The target was a DNA-binding transcriptional regulator of the MarR family from Sphingorhabdus, or possibly one domain of it. The binder was a 79-residue helical minibinder.

Target sequence: MGLNDDQTEESSRAFNEALKRIFEFQESSDVQIVRKEGELLFLIKQEPRQPVKYYMNKSGMSARWFNEILKQLIASDLVIQEQCSEDSRRRLLR

Starting binder: SRERELIELIERLIEFTDVGREVMRNGTDDERRNVIRILRRILARIIEVFIEFIREELAEIPKSSASSLFDFFLFLFVN

Predicted complex (target, then binder):
Amino acid sequence: MGLNDDQTEESSRAFNEALKRIFEFQESSDVQIVRKEGELLFLIKQEPRQPVKYYMNKSGMSARWFNEILKQLIASDLVIQEQCSEDSRRRLLR
Amino acid sequence: SRERELIELIERLIEFTDVGREVMRNGTDDERRNVIRILRRILARIIEVFIEFIREELAEIPKSSASSLFDFFLFLFVN
């Protein structure tokens, strides 16, 4: 029994705002509420199709930690890795 | 309804982050740890309700796809 599309969209928007509010709290209070894996997934979904290095730098994770988490996200079909059409040596995430 | 519960939980989360900032600034170590614990509980409940909401909306979608997303979201946020 689904609700109409407007209510579903509003719920999704509200959920995203809650996450942004938590991230703001984390930064202002220097605490960790959400796991780094969740932060990375959210970043990729908010700013899709950026180079892998962009996300690694913004995540603040070590390269080993980042690559392990990224592998898990791809294996779970939550993140897709694509080749950049302009530079085949670069990979993009979405 | 699950949607109403979700909205109420999100509103509660937002209100608590406002109050919690004051505690993080001026509170004792125990008070700060308590704020963090409460925020994690509210977020965990939001995730549970949101996943149940998605599961009901996805009843028309293949079960294997929906199950994978549920499991991974739970892993990312609750653990």

The site ran along a target helix bearing S11, A14, F15, A18, R21, I22 and F25, through the loop from V31 to R35, and on to G38, L41 and L78. The binder's first helix lay along that helix, its second met the loop, and its C-terminal segment reached the remainder. All structures and binding changes described here were computed, not observed. Each variant was compared with the parent sequence, meaning the best design up to that point.

## Variant 1: L13→W, N79→Q

The predicted outcome of L13→W with N79→Q was a loss of affinity. Binder L13 had rested on target A18 and I22, while N79 only grazed target R35. The variant could not be placed reliably on the target. Tryptophan may have been too bulky for the space leucine filled, although the two substitutions were not tested separately.

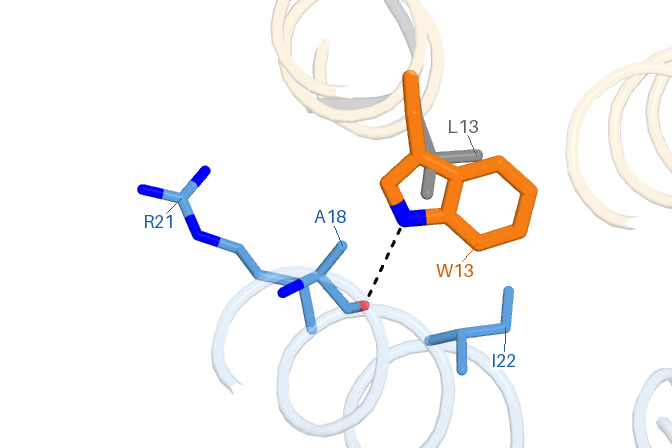
L13→W beside target A18, R21 and I22, with the old side chain gray, the new one orange and target residues blue. Only one of the repeated predictions is pictured each time, with dashes for its possible hydrogen bonds; the discussion ignores those that don't recur across predictions.

## Variant 2: M24→F, R40→Q

The variant with M24→F and R40→Q was predicted to bind about as well as its parent. Phenylalanine met the same target residues as methionine: F25, S29 and V31. Glutamine lost the arginine's hydrogen bond to the backbone of target Q32, but a new backbone bond between binder L76 and target R35 may have compensated. Neither substitution was kept.

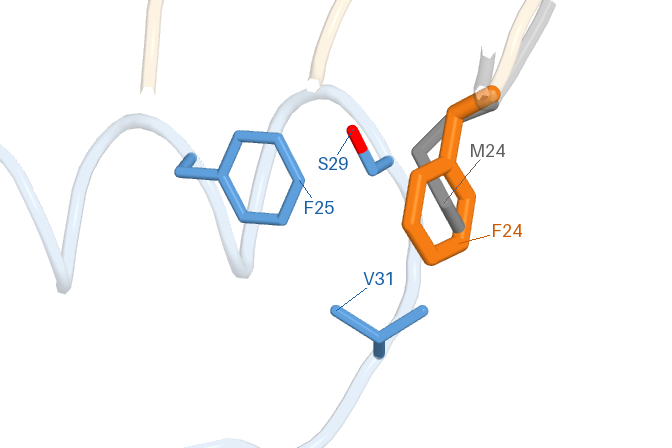
M24→F with target F25, S29 and V31.

## Variant 3: E3→R, N79→Y

For E3→R with N79→Y, computed affinity did not depart from that of the parent sequence. Binder position 3 exchanged packing on target Q7 for a salt bridge to target E10, and the tyrosine settled against target Q32 and R35. These contacts lay at the binder's ends, where solvent exposure and mobility often limit their worth. The parent sequence stood.

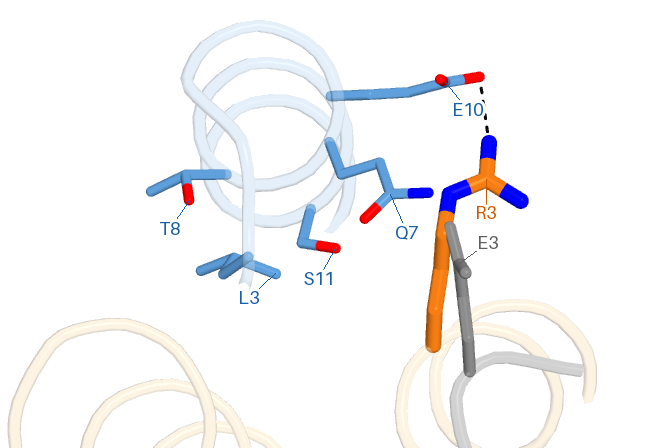
E3→R with target Q7, E10 and S11.

## Variant 4: F50→L, L76→R, F77→Y

Together, F50→L, L76→R and F77→Y made the binder neither more nor less adhesive in the model. Leucine preserved the contact with target F15. Binder positions 76 and 77 gave up their packing around target V34, E37, G38 and L41, and the binder shifted. The variant was not retained, but it suggested that this loop packing was dispensable.

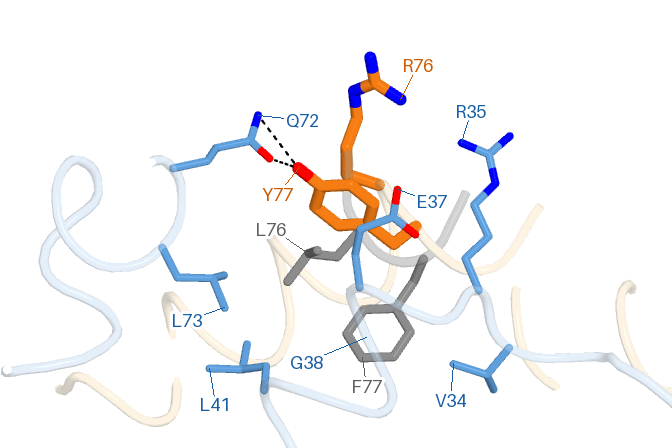
L76→R and F77→Y near target V34, R35, E37, G38 and L41.

## Variant 5: I7→L, F53→Y

With I7→L and F53→Y, predicted binding held steady. Either side chain at binder position 7 scarcely reached target A14. Tyrosine at position 53 stayed on target S11 but lost the phenylalanine's contact with T8. Both were conservative changes with little apparent consequence, and neither was carried forward.

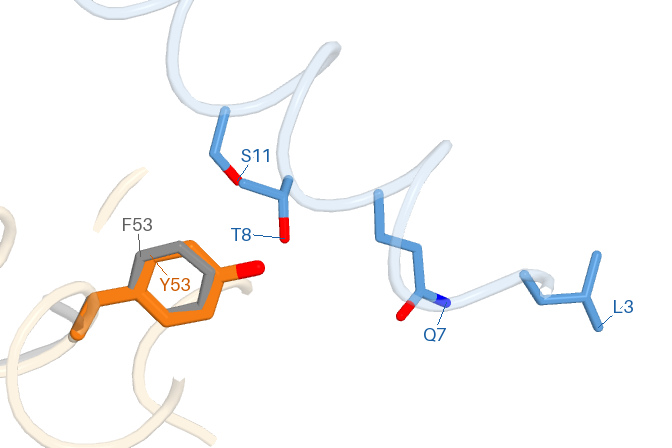
F53→Y near target T8 and S11.

## Variant 6: L58→F, F73→M

Applied together, L58→F and F73→M yielded a tighter predicted binder. Position 58 had no stable target contact before or after, and position 73 merely traded a glancing contact with target L41 for one with F15. Nearby, binder F75 gained packing on target R35, and binder L76 a backbone hydrogen bond to target G38. The benefit may therefore have been indirect. This variant became the parent sequence.

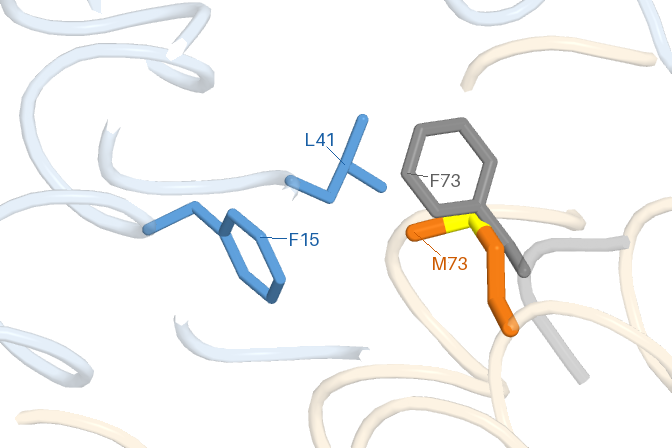
F73→M with target F15 and L41.

## Variant 7: R21→K, I47→T, L76→P

For R21→K, I47→T and L76→P, the prediction was a gain of affinity. Lysine at binder position 21 still lay on target F25, threonine largely withdrew from target F15, and proline lost the leucine's packing and backbone bond. These losses did not explain the gain. A closer fit of the second helix might, since binder R40 now packed on target I33, and binder L43 on I33 and V34. All three substitutions were kept.

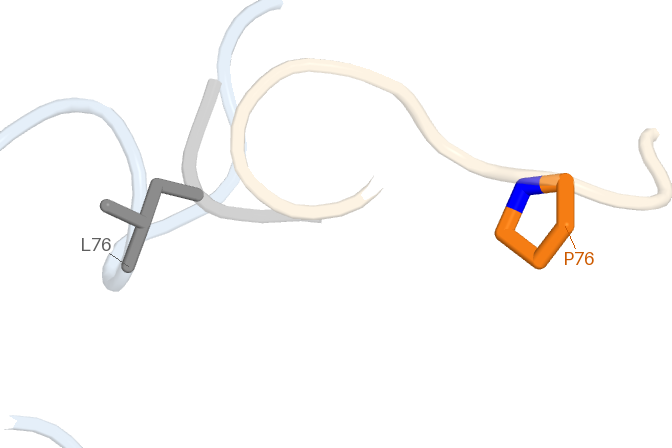
L76→P, with the old binder laid onto the new pose and no target residue close enough to be drawn.

## Variant 8: I36→M, F53→Y

The variant carrying I36→M and F53→Y was predicted to bind far worse. Methionine still touched target V31 and I33, and tyrosine again lost target T8. Binder R40 and L43, however, lost their recent packing on the target loop. Because F53→Y had been tolerated in variant 5, suspicion fell on the longer side chain at position 36, which may have held the second helix away.

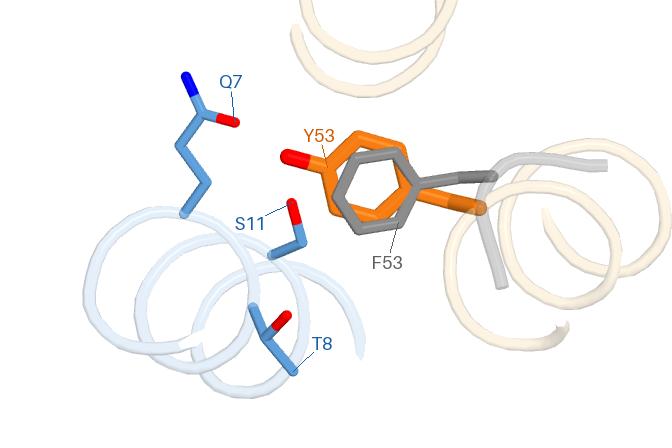
F53→Y with target Q7, T8 and S11.

## Variant 9: L13→F, F53→H

After L13→F and F53→H, modelled affinity matched that of the parent sequence, which was retained. Phenylalanine kept the leucine's contacts with target A18 and I22, so position 13 could apparently accept a single aromatic ring. Histidine replaced packing on target Q7, T8 and S11 with a hydrogen bond to S11, plausibly an even exchange on this polar surface.

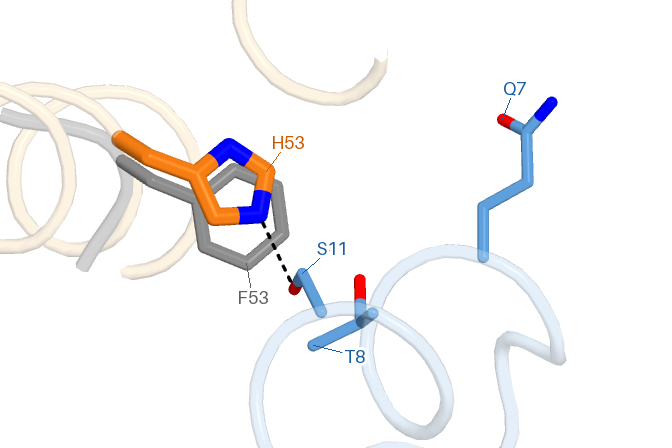
F53→H with target Q7, T8 and S11.

## Variant 10: L13→W, S65→R, L74→E

The combination of L13→W, S65→R and L74→E rendered the binder far less adhesive in the model, and no dependable complex emerged. Previously, binder L13 had lain on target A18 and I22, S65 had hydrogen-bonded to the backbone of target S76, and L74 had brushed target R35. The shared tryptophan made crowding a likely link with variant 1, though the new charges may have contributed.

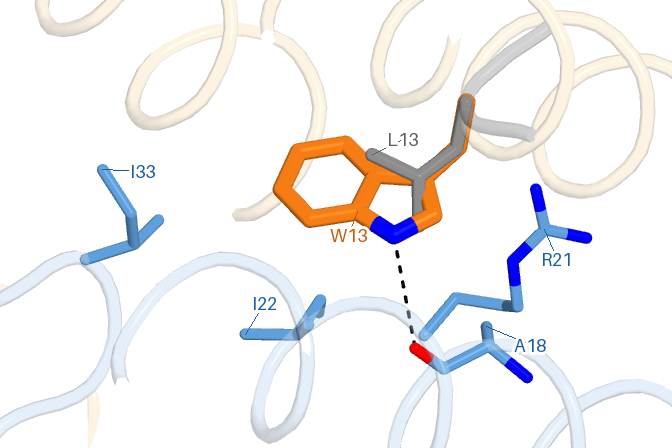
L13→W with target A18, R21, I22 and I33.

## Variant 11: I36→L, F72→L

With I36→L and F72→L, predicted binding deteriorated. Leucine 36 still met target V31 and I33, but binder R40 lost I33 and binder L43 lost V34, echoing variant 8. Leucine 72 kept the backbone bond to target G38 while losing target Q72 and L73. Either substitution could have been responsible, but the recurring loss along the loop hinted that position 36 was sensitive to shape.

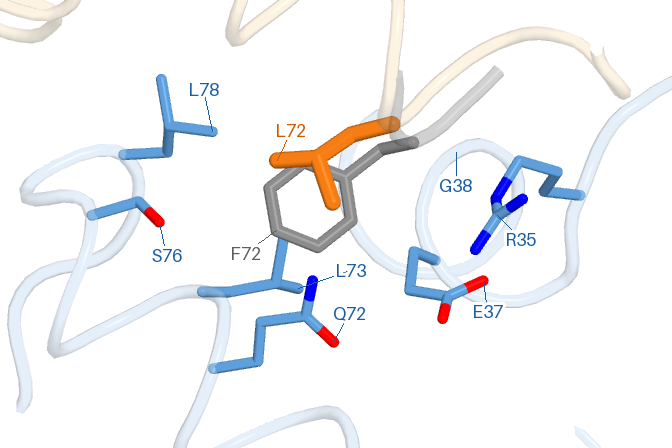
F72→L with target G38, Q72, L73 and L78.

## Variant 12: T17→L, I36→V

Introducing T17→L and I36→V produced a binder predicted to be tighter. Leucine gave up the threonine's hydrogen bond to target R21 but still packed on R21 and F25, where a larger nonpolar group could cover the arginine's aliphatic stem and the aromatic ring. Valine maintained contact with target V31 and I33, retaining isoleucine's β-branch with less bulk. Both entered the parent sequence, their separate contributions unresolved.

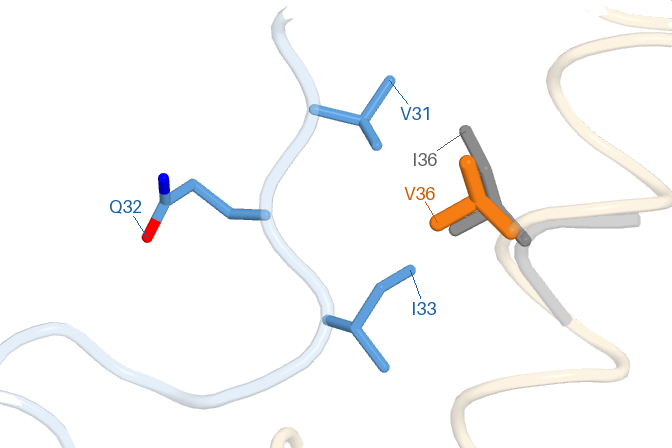
I36→V with target V31, Q32 and I33.

## Variant 13: L6→F, F72→A

The computed result of L6→F with F72→A was a gain of affinity. The ring at binder position 6 reached beyond target S11 to F15, while binder I10 gained F15 and binder L17 gained target I22. Alanine shed the contacts with target Q72, L73 and L78 but kept the backbone bond to G38. A large side chain at position 72 thus seemed unnecessary, and better burial of F15 offered a plausible reason for the gain. Both were kept.

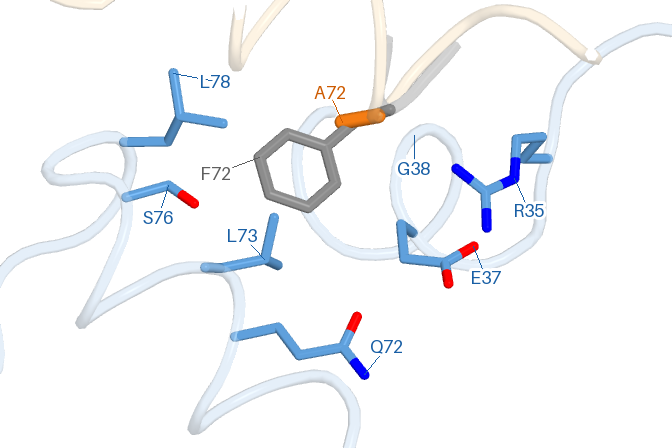
F72→A with target E37, G38, Q72, L73 and L78.

## Variant 14: M24→F, F75→Y

The M24→F, F75→Y variant was expected to bind less well than its parent. Phenylalanine 24 added target V31 to its contacts, whereas tyrosine 75 kept target Q32 and R35 but lost I33. As M24→F had been tolerated in variant 2, the tyrosine was the likelier cause, its hydroxyl perhaps ill suited to the nonpolar I33.

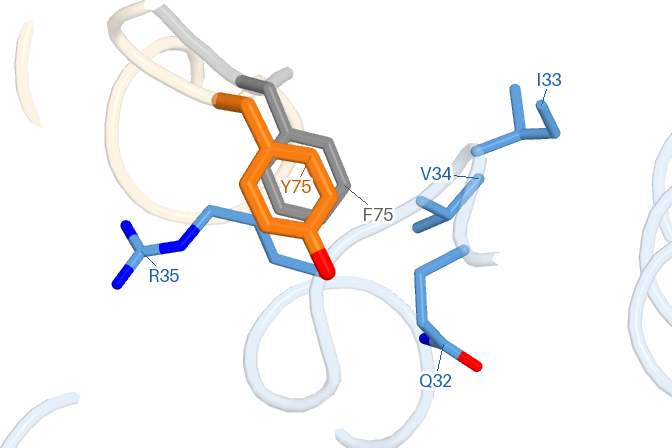
F75→Y with target Q32, I33 and R35.

## Variant 15: S65→K, S68→E

For S65→K with S68→E, computed affinity declined steeply. Lysine lay against target D77 but lost the serine's hydrogen bond to the backbone of target S76. Glutamate loosened the contact with target L78, and farther away binder L43 left target I33 and V34. Long, charged side chains apparently fitted poorly where small serines had allowed a close approach.

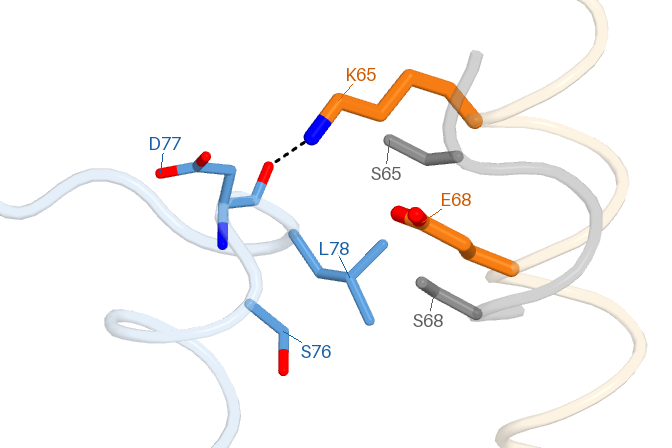
S65→K and S68→E with target S76, D77 and L78.

## Variant 16: I14→E, M24→F, F53→V

In the model, I14→E, M24→F and F53→V left the binder no more or less adhesive. Glutamate formed a salt bridge with target R21, phenylalanine again reached target V31, and position 53 remained marginal to target S11. Meanwhile, binder I10 lost target F15 and binder L17 lost target I22, possibly offsetting the ion pair. The parent sequence was unchanged.

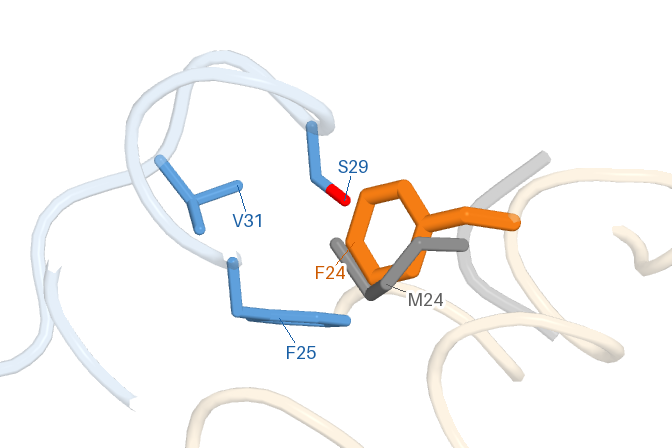
M24→F with target F25, S29 and V31.

## Variant 17: I54→A, L69→E

With I54→A and L69→E, predicted binding worsened sharply. Binder I54 had only skimmed target S11, and L69 target L41 and L78; neither replacement held a contact. The binder shifted, losing links to target I33, K45 and R94. Such slight direct contacts hardly accounted for the result, so these hydrophobic residues may have supported the binder's own fold.

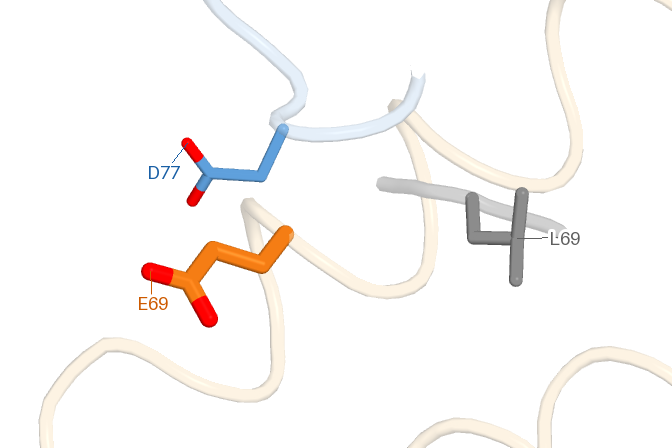
L69→E near target D77, with the old binder laid onto the new pose.

## Variant 18: K21→R, E57→A

Applied to the parent sequence, K21→R and E57→A yielded a tighter predicted binder. The restored arginine lay on target F25, as lysine had. Position 57 moved from target T8 to S12 and F15, while binder I54 gained target F15 and binder F58 gained target L19. Binder L43 exchanged the target loop for I22. Replacing a charged side chain with a methyl group probably let the third helix approach this hydrophobic surface. Both substitutions were kept.

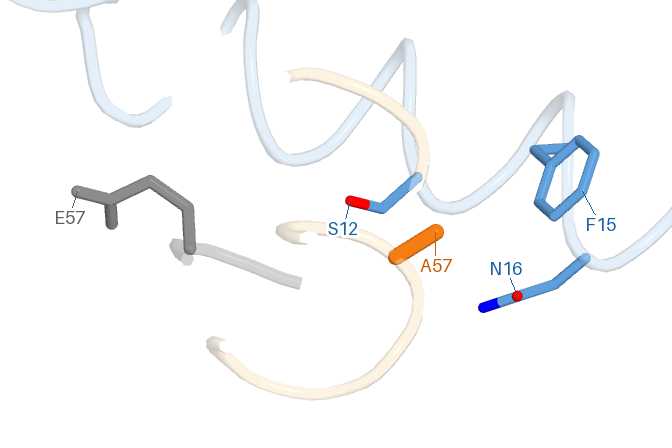
E57→A with target S12, F15 and N16, the old binder laid onto the new pose.

## The resulting design

Variant 18 was the best overall, with a confidently modelled interface and far better predicted binding than the starting design. It carried L6→F, T17→L, I36→V, I47→T, E57→A, L58→F, F72→A, F73→M and L76→P.

Final sequence: SREREFIELIERLIEFLDVGREVMRNGTDDERRNVVRILRRILARITEVFIEFIREAFAEIPKSSASSLFDAMLFPFVN

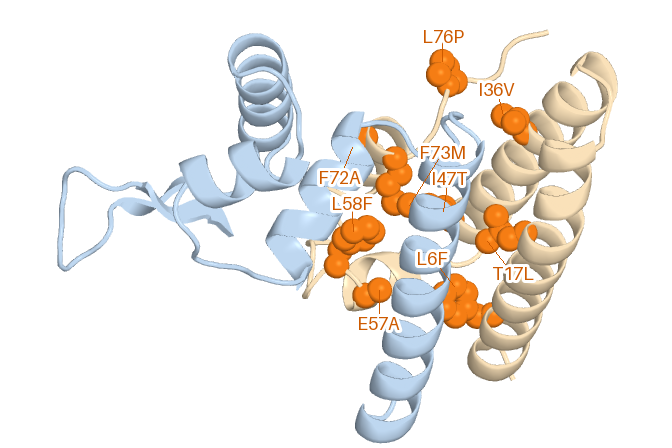
The final complex, with the target pale blue, the binder pale orange and side chains differing from the start as orange spheres.

The predictions favored nonpolar coverage of the target's helical face, although substitutions were always tested in groups. Binder F6, I10, I54, A57 and F58 surrounded target F15, with F58 also reaching L19, L41, F42 and K45. Binder L17, M24, L39 and L43 covered the patch around target I22 and F25. The target loop was best met by a compact, β-branched residue at position 36 and phenylalanine at 75, while binder residues 71 to 73 bonded backbone to backbone with target R35 and G38.

The favored designs had alanine at binder positions 57 and 72, serine at 65 and 68, and hydrophobic residues at 54 and 69. Position 53 appeared permissive, and variants with added salt bridges brought no net predicted gain. The substitutions to avoid, judged by the variants that contained them, were tryptophan at 13, methionine or leucine at 36, tyrosine at 75, alanine at 54, and charged side chains at 65, 68 and 69.